The target was a bacterial aminomethyltransferase C-terminal domain-containing protein.

Target sequence: MLRKIRDEGPSRKLAAFSMIGRGIPRHGYVISDGQNAIGEVSSGGPSPTLDMNIGMGYVPIEYSTLGSTIFIEIRGRPVEAKVTTLPFYTRRRNA

Starting antibody Fv, numbered sequentially along each chain: VH: EVQLVESGGGLVKPGGSLKLSCTASGFTFSNYEMSWVRQTPEKRLEWVAFIIGSGSFTYYPDTVKGRFTISRDNAENTLYLQMSSLKSEDTAIYYCARSSSRGMNYWGLGTTLTVSS VL: DIQMTQSPSSLSASLGGRVTITCKASQDIHNVLAWYQHKPGKGPRLLIHYTNRLQPGIPSRFSGSGSGRDYSFSISNLEPEDVATYYCLQDDYPPSFGAGTKLELK

The two are predicted to dock like this:
Amino acid sequence: MLRKIRDEGPSRKLAAFSMIGRGIPRHGYVISDGQNAIGEVSSGGPSPTLDMNIGMGYVPIEYSTLGSTIFIEIRGRPVEAKVTTLPFYTRRRNA
Amino acid sequence: EVQLVESGGGLVKPGGSLKLSCTASGFTFSNYEMSWVRQTPEKRLEWVAFIIGSGSFTYYPDTVKGRFTISRDNAENTLYLQMSSLKSEDTAIYYCARSSSRGMNYWGLGTTLTVSS
Amino acid sequence: DIQMTQSPSSLSASLGGRVTITCKASQDIHNVLAWYQHKPGKGPRLLIHYTNRLQPGIPSRFSGSGSGRDYSFSISNLEPEDVATYYCLQDDYPPSFGAGTKLELK
Repeated sequence: MLRKIRDEGPSRKLAAFSMIGRGIPRHGYVISDGQNAIGEVSSGGPSPTLDMNIGMGYVPIEYSTLGSTIFIEIRGRPVEAKVTTLPFYTRRRNA
Repeated sequence: EVQLVESGGGLVKPGGSLKLSCTASGFTFSNYEMSWVRQTPEKRLEWVAFIIGSGSFTYYPDTVKGRFTISRDNAENTLYLQMSSLKSEDTAIYYCARSSSRGMNYWGLGTTLTVSS
Repeated sequence: DIQMTQSPSSLSASLGGRVTITCKASQDIHNVLAWYQHKPGKGPRLLIHYTNRLQPGIPSRFSGSGSGRDYSFSISNLEPEDVATYYCLQDDYPPSFGAGTKLELK
């Protein structure tokens, strides 16, 4: 199922995420639900404006709900992340 | 505020067993990967194990694999390290550490294990 | 496993001075390099992550640089509170520490 979902068109959505655990998401890293691959990181790195590591990748729509937990496979280690809104840039002040 | 308090250290003979605990407060424990890191008498720091927030994945270096088991009780906000087949080279101060995406940014004060005849 | 070669093993320097510590990784660690300060009786303190990003509350006299396999850490305007042992940590792979550098004041 997961491989087929990656190959199917409009059933997938670009999701943004922030890393909860240790690690930097990089292009091509596997996105998983903790057991099965569900997608790949399309881009990632340290946020230029936020003190956190962030990324984006295509996942099945059911995995794109804001605040959902996903995992980024970093060298065999599933690292927890949370789905967030796009874009990652956040204006920090209005004062 | 974040607090990590290790306990359970002591004196053990070679071949023995000991279980360390780390009680966490000031954050949602189940959201965070946790690690054990030890400082040897030679003042080297060595990573010993980590466990992801859910507890479903653990990882160990070869030096302790098969002898140490990291675990967590998310209902009790407690991290554990079960150690068996202890060797003299396991003598160290053991630290509990919480990881963020920036690295291990909160540490306890440590608990001391001495393995001696 | 990634070996981190940290140099020197010890340093002695004067108040107000500047010191530099280096770490070399056995392979590319993609800037995922942290620096820790450790004083007896306390847990290690994270100073810098991702090569050159200071943790909140860390004075700007601490700095880091590097890329690939080669990384440096510097303290300028040395103060008595900087007496400690300093460790690099690579965290791109399963974590591994450098052997540490003990800093003393003359």

All structures, and every verdict on whether a substitution helped, hurt or left binding alone, came from computation rather than measurement.

## Variant 1

VL V32K with Y93G was computed to be strongly unfavorable relative to the starting design. In CDR-L1, V32 had rested against target I24, while Y93 in CDR-L3 lay along target R75. The variant could not be placed reliably, so its contacts were unknown. A lysine near target R26 might have been repelled, and glycine left no side chain to meet R75.

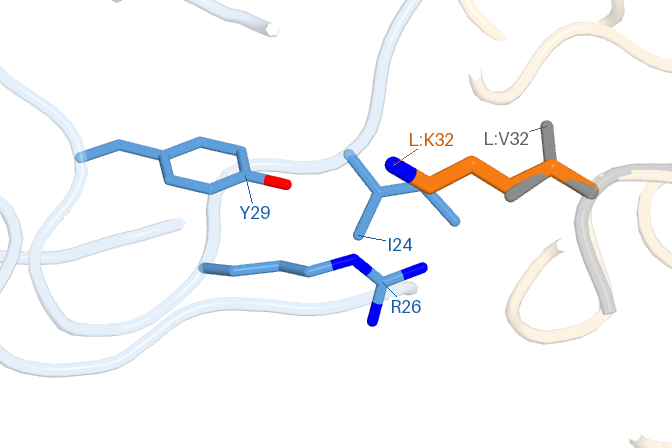
VL V32K overlaid on the earlier pose near target I24, R26 and Y29, with the old side chain gray, the new one orange and target residues blue. The close-ups each come from a single predicted structure, whose polar contacts are dashed; the description keeps to bonds found in a majority of the models.

## Variant 2

VL P56G, D92S and Y93R together were predicted to destabilize the complex severely, again without a dependable pose. P56 in CDR-L2 had only grazed target D51, but D92 had formed salt bridges with target R26 and R75. Removing that acid while adding an arginine beside R75 plausibly made the loop too positive. The starting design remained the incumbent.

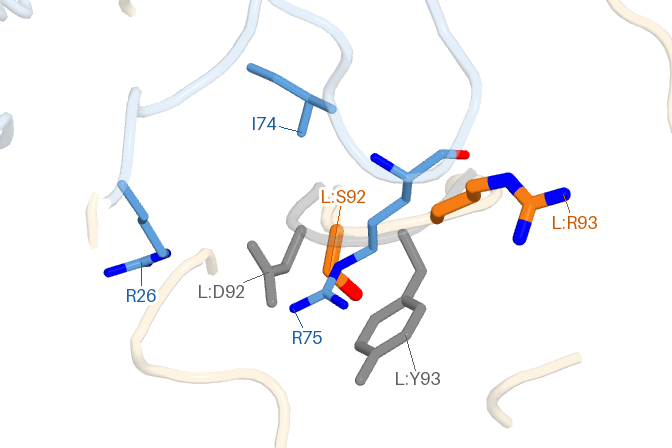
VL D92S and Y93R overlaid on the earlier pose near target R26, I74 and R75.

## Variant 3

VH S30I with VL Y50L underperformed in silico and gave no trustworthy pose. S30 in CDR-H1 had made no consistent contact, whereas Y50 in CDR-L2 had covered target I24 and P46. Leucine may have been a poor replacement for a flat ring on that nonpolar patch.

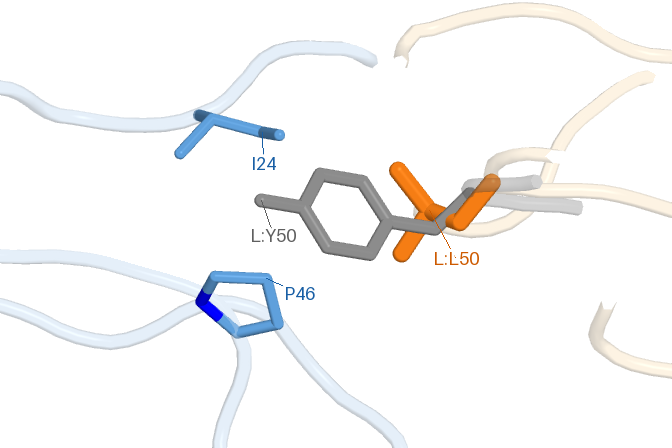
VL Y50L with target I24 and P46.

## Variant 4

The combination of VH S56R, VL V32E and VL D92Y was computed to be strongly favorable and became the incumbent. In CDR-H2, where serine had made no lasting contact, R56 hydrogen-bonded to the backbone of target D33 and lay against G34. E32 preserved the contact with target I24 and added a salt bridge to R26. Y92 gave up the aspartate's salt bridges but kept its backbone hydrogen bond to target R75 and packed against that residue.

The acidic partner for R26 had thus moved from position 92 to 32, which probably freed 92 for an aromatic ring. No single substitution could be credited.

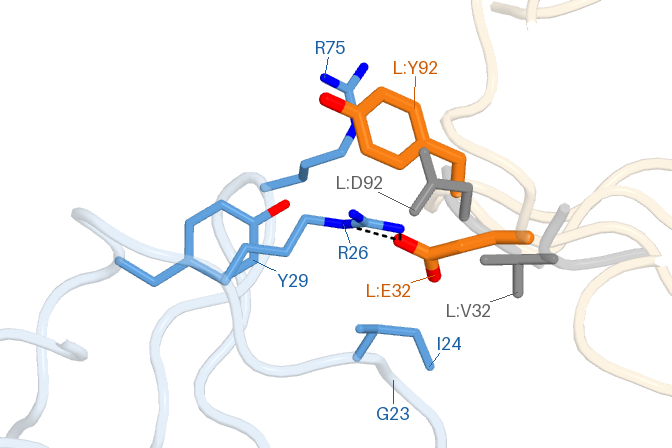
VL D92Y and V32E with target G23, I24, R26, Y29 and R75.

## Variant 5

VH N31D with S100N outperformed the incumbent in silico, and both were carried forward. D31 in CDR-H1 lost the asparagine's faint contact with target I20. N100 in CDR-H3 brushed target I20 and R22 as serine had, and now G21 too. These marginal contacts did not explain the gain.

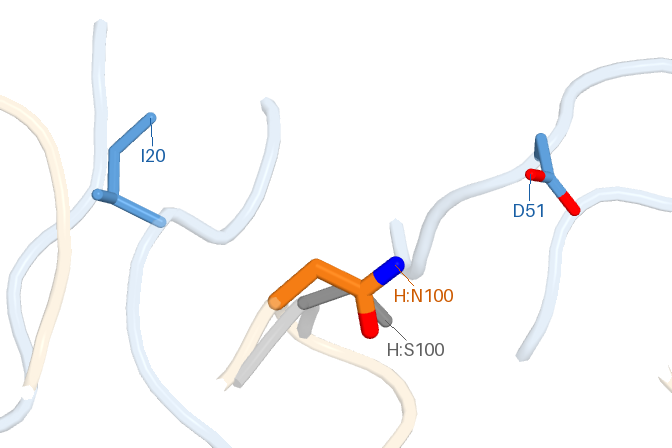
VH S100N with target I20 and D51.

## Variant 6

VH G103A with VL Y92E and Y93D was predicted to destabilize the complex greatly. A103 in CDR-H3, like glycine, only skimmed target R22. E92 formed a salt bridge with target R75 but lost the backbone hydrogen bond, and D93 pressed closer to R75 than tyrosine had. Added negative charge apparently could not make up for losing the two rings and that bond.

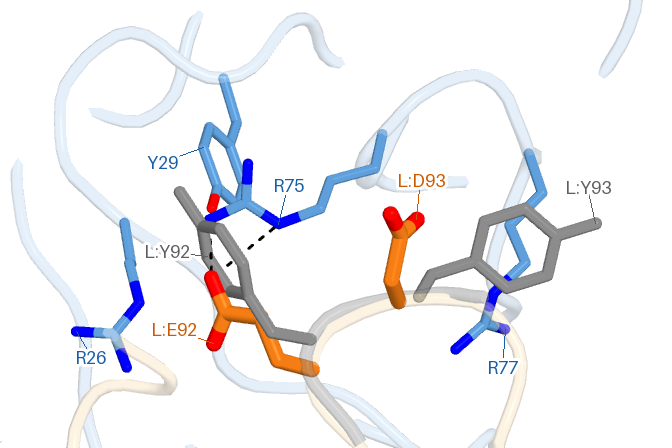
VL Y92E and Y93D with target R26, Y29, R75 and R77.

## Variant 7

VH R56N with N100D underperformed by a wide margin in silico. R56 had touched target G34 and F71 lightly in the incumbent's model, and the shorter asparagine made no stable contact. D100 kept the same glancing contacts with target I20, G21 and R22. Lost reach at 56 may have mattered, but such small changes hardly accounted for the drop.

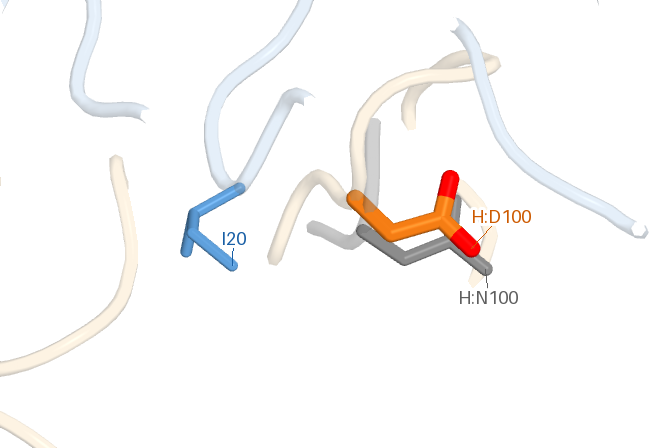
VH N100D with target I20.

## Variant 8

Pairing VH F57Y with VL Y92G was computed to be highly unfavorable, and no reliable pose emerged. F57 in CDR-H2 had sat against target P78, where an added hydroxyl might have been hard to accommodate. Glycine also removed the ring lying along target R75. Either change could have been responsible.

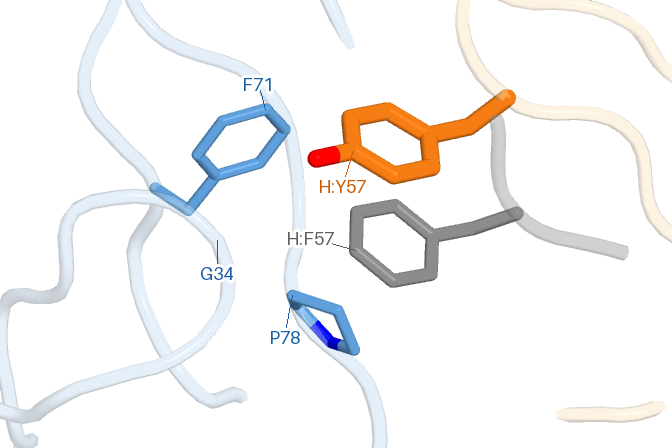
VH F57Y with target G34, F71 and P78.

## Variant 9

VH R102Y with G103A was predicted to stabilize the complex, and this variant took over as incumbent. At CDR-H3 position 102, tyrosine replaced the salt bridge to target D51 with a hydrogen bond and packed against both D51 and M52. A103 stayed at the fringe of target R22, which gained a hydrogen bond from VH S99 and contact with VH M104. VL R53 also hydrogen-bonded to the backbone of target S47.

The ring probably suited this site by offering a polar tip to the acid and a nonpolar face to the methionine, although alanine may have helped shape the loop.

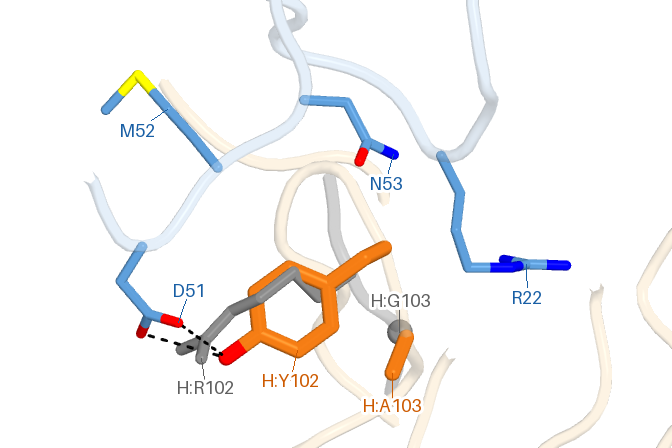
VH R102Y and G103A with target R22, D51, M52 and N53.

## Variant 10

VH I52L with VL Y93D was computed to be markedly unfavorable. In the incumbent, Y93 lay against target R75 and R77 and made a backbone hydrogen bond to R75; aspartate retained only the R75 packing. In CDR-H2, leucine exchanged light contacts with target F71 and E80 for one with P78. Nearby, VH R56 lost its bond to target D33, and VH F57 shifted from G34 and F71 toward R77, suggesting a disturbed loop.

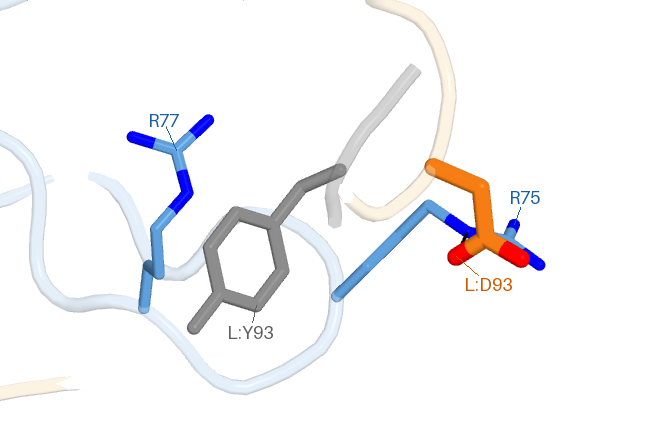
VL Y93D with target R75 and R77.

## Variant 11

VL Y93D with P94G was computed to be neutral, so the incumbent stood. D93 again kept only its packing against target R75, and neither residue at 94 engaged the target. The tyrosine was therefore replaceable in this setting. That cast suspicion on I52L in variant 10, unless glycine had compensated here by loosening CDR-L3.

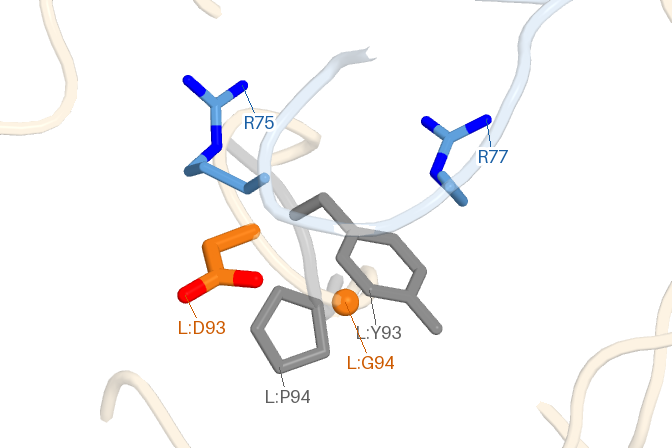
VL Y93D and P94G with target R75 and R77.

## Variant 12

VH G53A with T58S, both in CDR-H2, performed on a par with the incumbent in silico. Where glycine had merely approached target E80, A53 made a backbone hydrogen bond to it, and VH I52 and S54 engaged E80 as well. Position 58 stayed clear of the target. The extra contacts brought no predicted benefit, and neither substitution was kept.

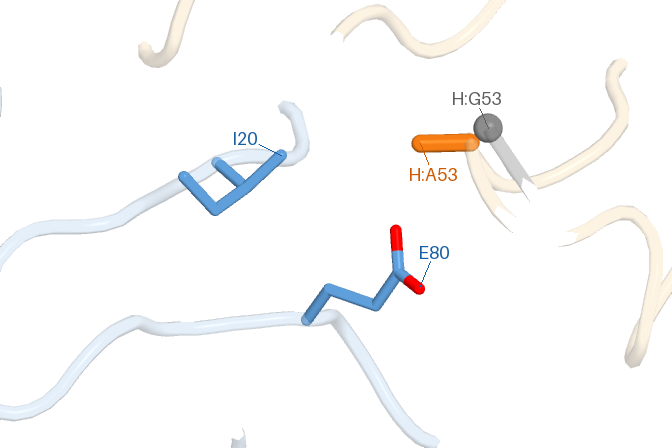
VH G53A with target I20 and E80.

## Variant 13

VH I52L with VL H30D was predicted to destabilize the complex substantially. D30 in CDR-L1 retained histidine's backbone hydrogen bond to target R26 and added packing and a salt bridge. L52 settled against target F71, while VH Y102 lost contact with target M52. The contacts did not explain so large a loss, but its recurrence with I52L suggested that CDR-H2 preferred the beta-branched isoleucine.

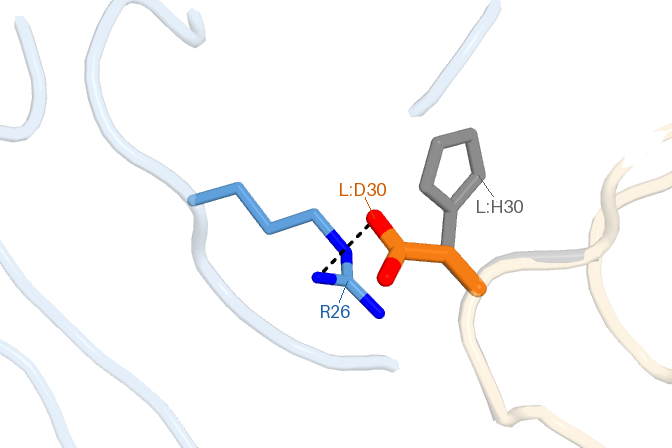
VL H30D with target R26.

## Variant 14

VH R56N with VL H30E underperformed in silico. E30, like the aspartate, added a salt bridge to target R26. N56 lost arginine's hold on target D33 and G34, and VH F57 and Y59 respectively lost contact with target F71 and a hydrogen bond to the P78 backbone. The weakened CDR-H2 contacts were a plausible cause, and R26, already paired with VL E32, may have gained little from another acid.

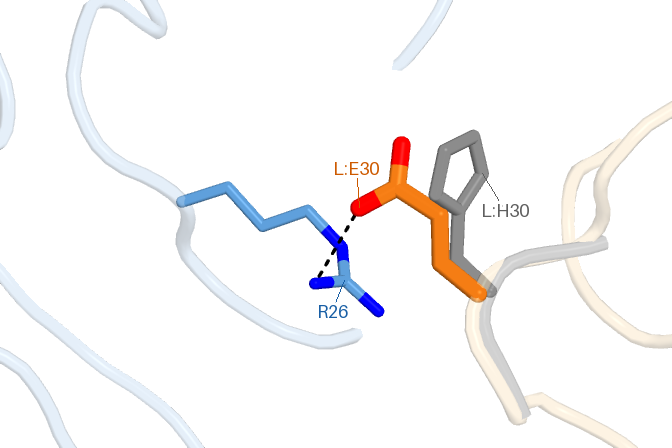
VL H30E with target R26.

## Variant 15

VH S101E with VL Y93W was computed to be unfavorable. W93 reproduced tyrosine's contacts with target R75 and R77. In CDR-H3, E101 kept its main-chain hydrogen bonds to target G23 and N53, but lost serine's packing against M19 and M52 and its side-chain bond to the N53 backbone. The salt bridge from VH E33 to target R22 and the bond from VH R56 to D33 also disappeared. Glutamate was probably too large and charged for this niche.

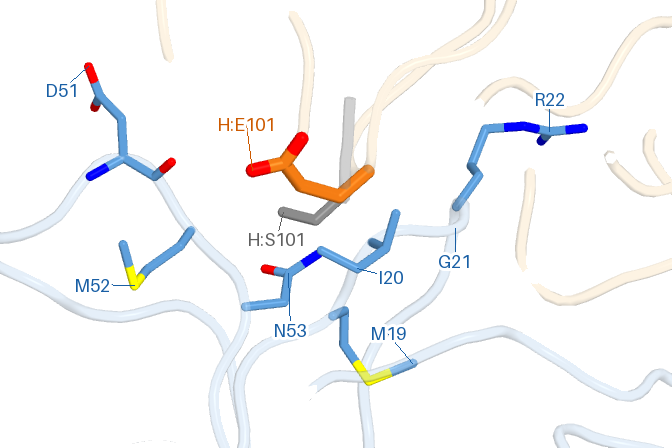
VH S101E with target M19, I20, G21, R22, D51, M52 and N53.

## Variant 16

VH Y102Q with VL Y92D fell far short of the incumbent in silico. Q102 still touched target D51 and M52, but traded the hydrogen bond to D51 for bonds to N53 and the M52 backbone. D92 regained a salt bridge with target R75, yet tyrosine's hydrogen bonds were lost, along with the backbone bond from VL Y93. As in variant 6, an acid at 92 seemed a poor exchange for the ring, though it was never tested alone.

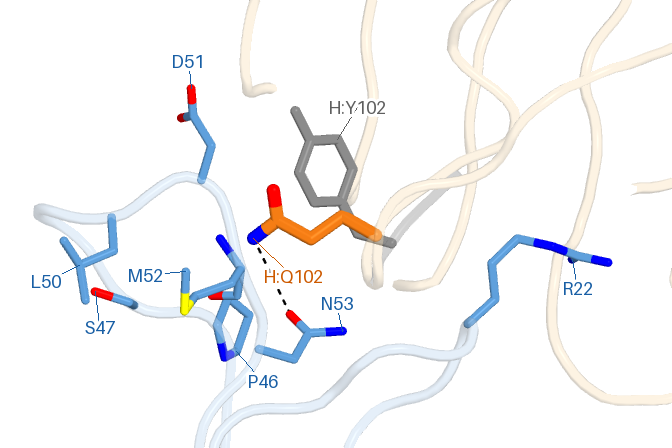
VH Y102Q with target R22, P46, S47, L50, D51, M52 and N53.

## Variant 17

VH G53A with VL H30D and Y93D was predicted to destabilize the complex. A53 again bonded to target E80, and D30 paired with target R26. D93 formed a salt bridge with target R77 but let go of R75, which paired with VL E32, while VH Y59 lost its packing against target P78. Since G53A and Y93D had each appeared in neutral variants, H30D or the accumulated negative charge was the likelier cause.

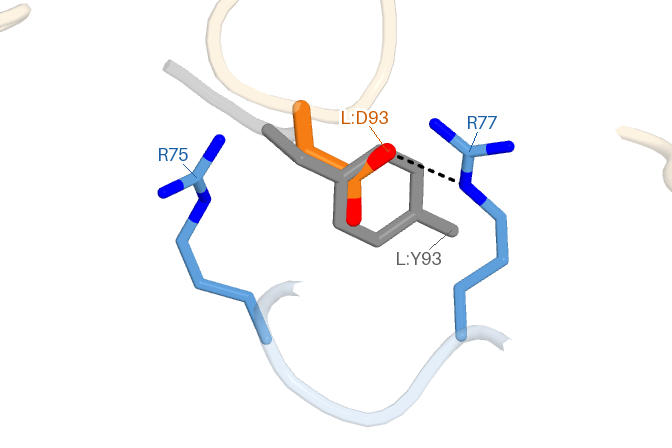
VL Y93D with target R75 and R77.

## Variant 18

VH G53A with VL R53W and P94G left predicted stability essentially unchanged. In CDR-L2, tryptophan gave up arginine's hydrogen bond to the target S47 backbone and spread across P46, S47 and P48. The VH contacts with target E80 returned, and G94 remained out of contact. VL Y93 and VH Y59 lost some of their contacts, so gains and losses may have canceled. The incumbent was retained.

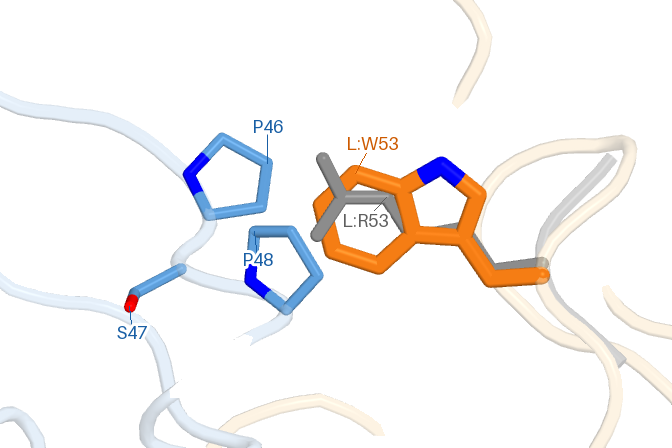
VL R53W with target P46, S47 and P48.

## What the predictions favored

Variant 9 was the best design overall, with a confidently modelled interface, and far outperformed the starting design in silico. It carried VH N31D, S56R, S100N, R102Y and G103A, and VL V32E and D92Y.

Final sequence: VH: EVQLVESGGGLVKPGGSLKLSCTASGFTFSDYEMSWVRQTPEKRLEWVAFIIGSGRFTYYPDTVKGRFTISRDNAENTLYLQMSSLKSEDTAIYYCARSNSYAMNYWGLGTTLTVSS VL: DIQMTQSPSSLSASLGGRVTITCKASQDIHNELAWYQHKPGKGPRLLIHYTNRLQPGIPSRFSGSGSGRDYSFSISNLEPEDVATYYCLQDYYPPSFGAGTKLELK

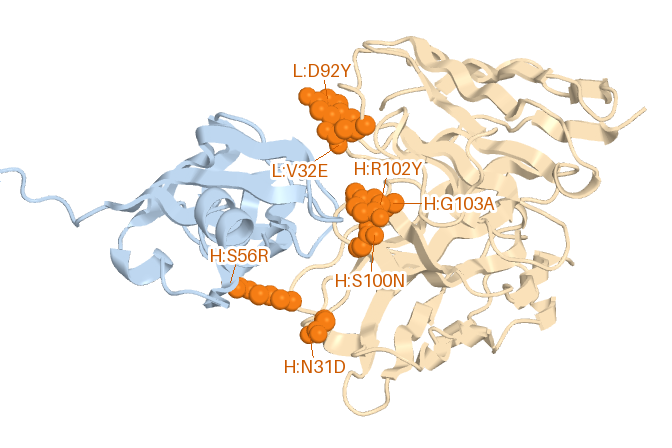
The final complex, with the target pale blue, the binder pale orange and side chains differing from the start shown as orange spheres.

The predictions favored meeting the target's arginines with a mixture of acids and aromatic rings. VH E33 and VL D91 paired with R22, supported by VH F50, S99 and M104, and VL E32 paired with R26. Tyrosines at VL 92 and 93 lay along R75, with 93 the more replaceable.

Elsewhere, they favored a small polar residue at VH 101 beside target M19 and N53, tyrosine at VH 102 against D51 and M52, and an aromatic at VL 50 over I24 and P46. In CDR-H2, a long arginine at 56 reached target D33 and G34, while F57 and Y59 covered the surface around P78.

Changes to avoid were leucine at VH 52, asparagine at VH 56, acids at VL 30, loss of the ring at VL 92 and added positive charge at VL 32 or 93. Each was tested only alongside other substitutions, so these preferences were inferences. Extra salt bridges repeatedly failed to improve predicted binding when existing packing or hydrogen bonds were lost.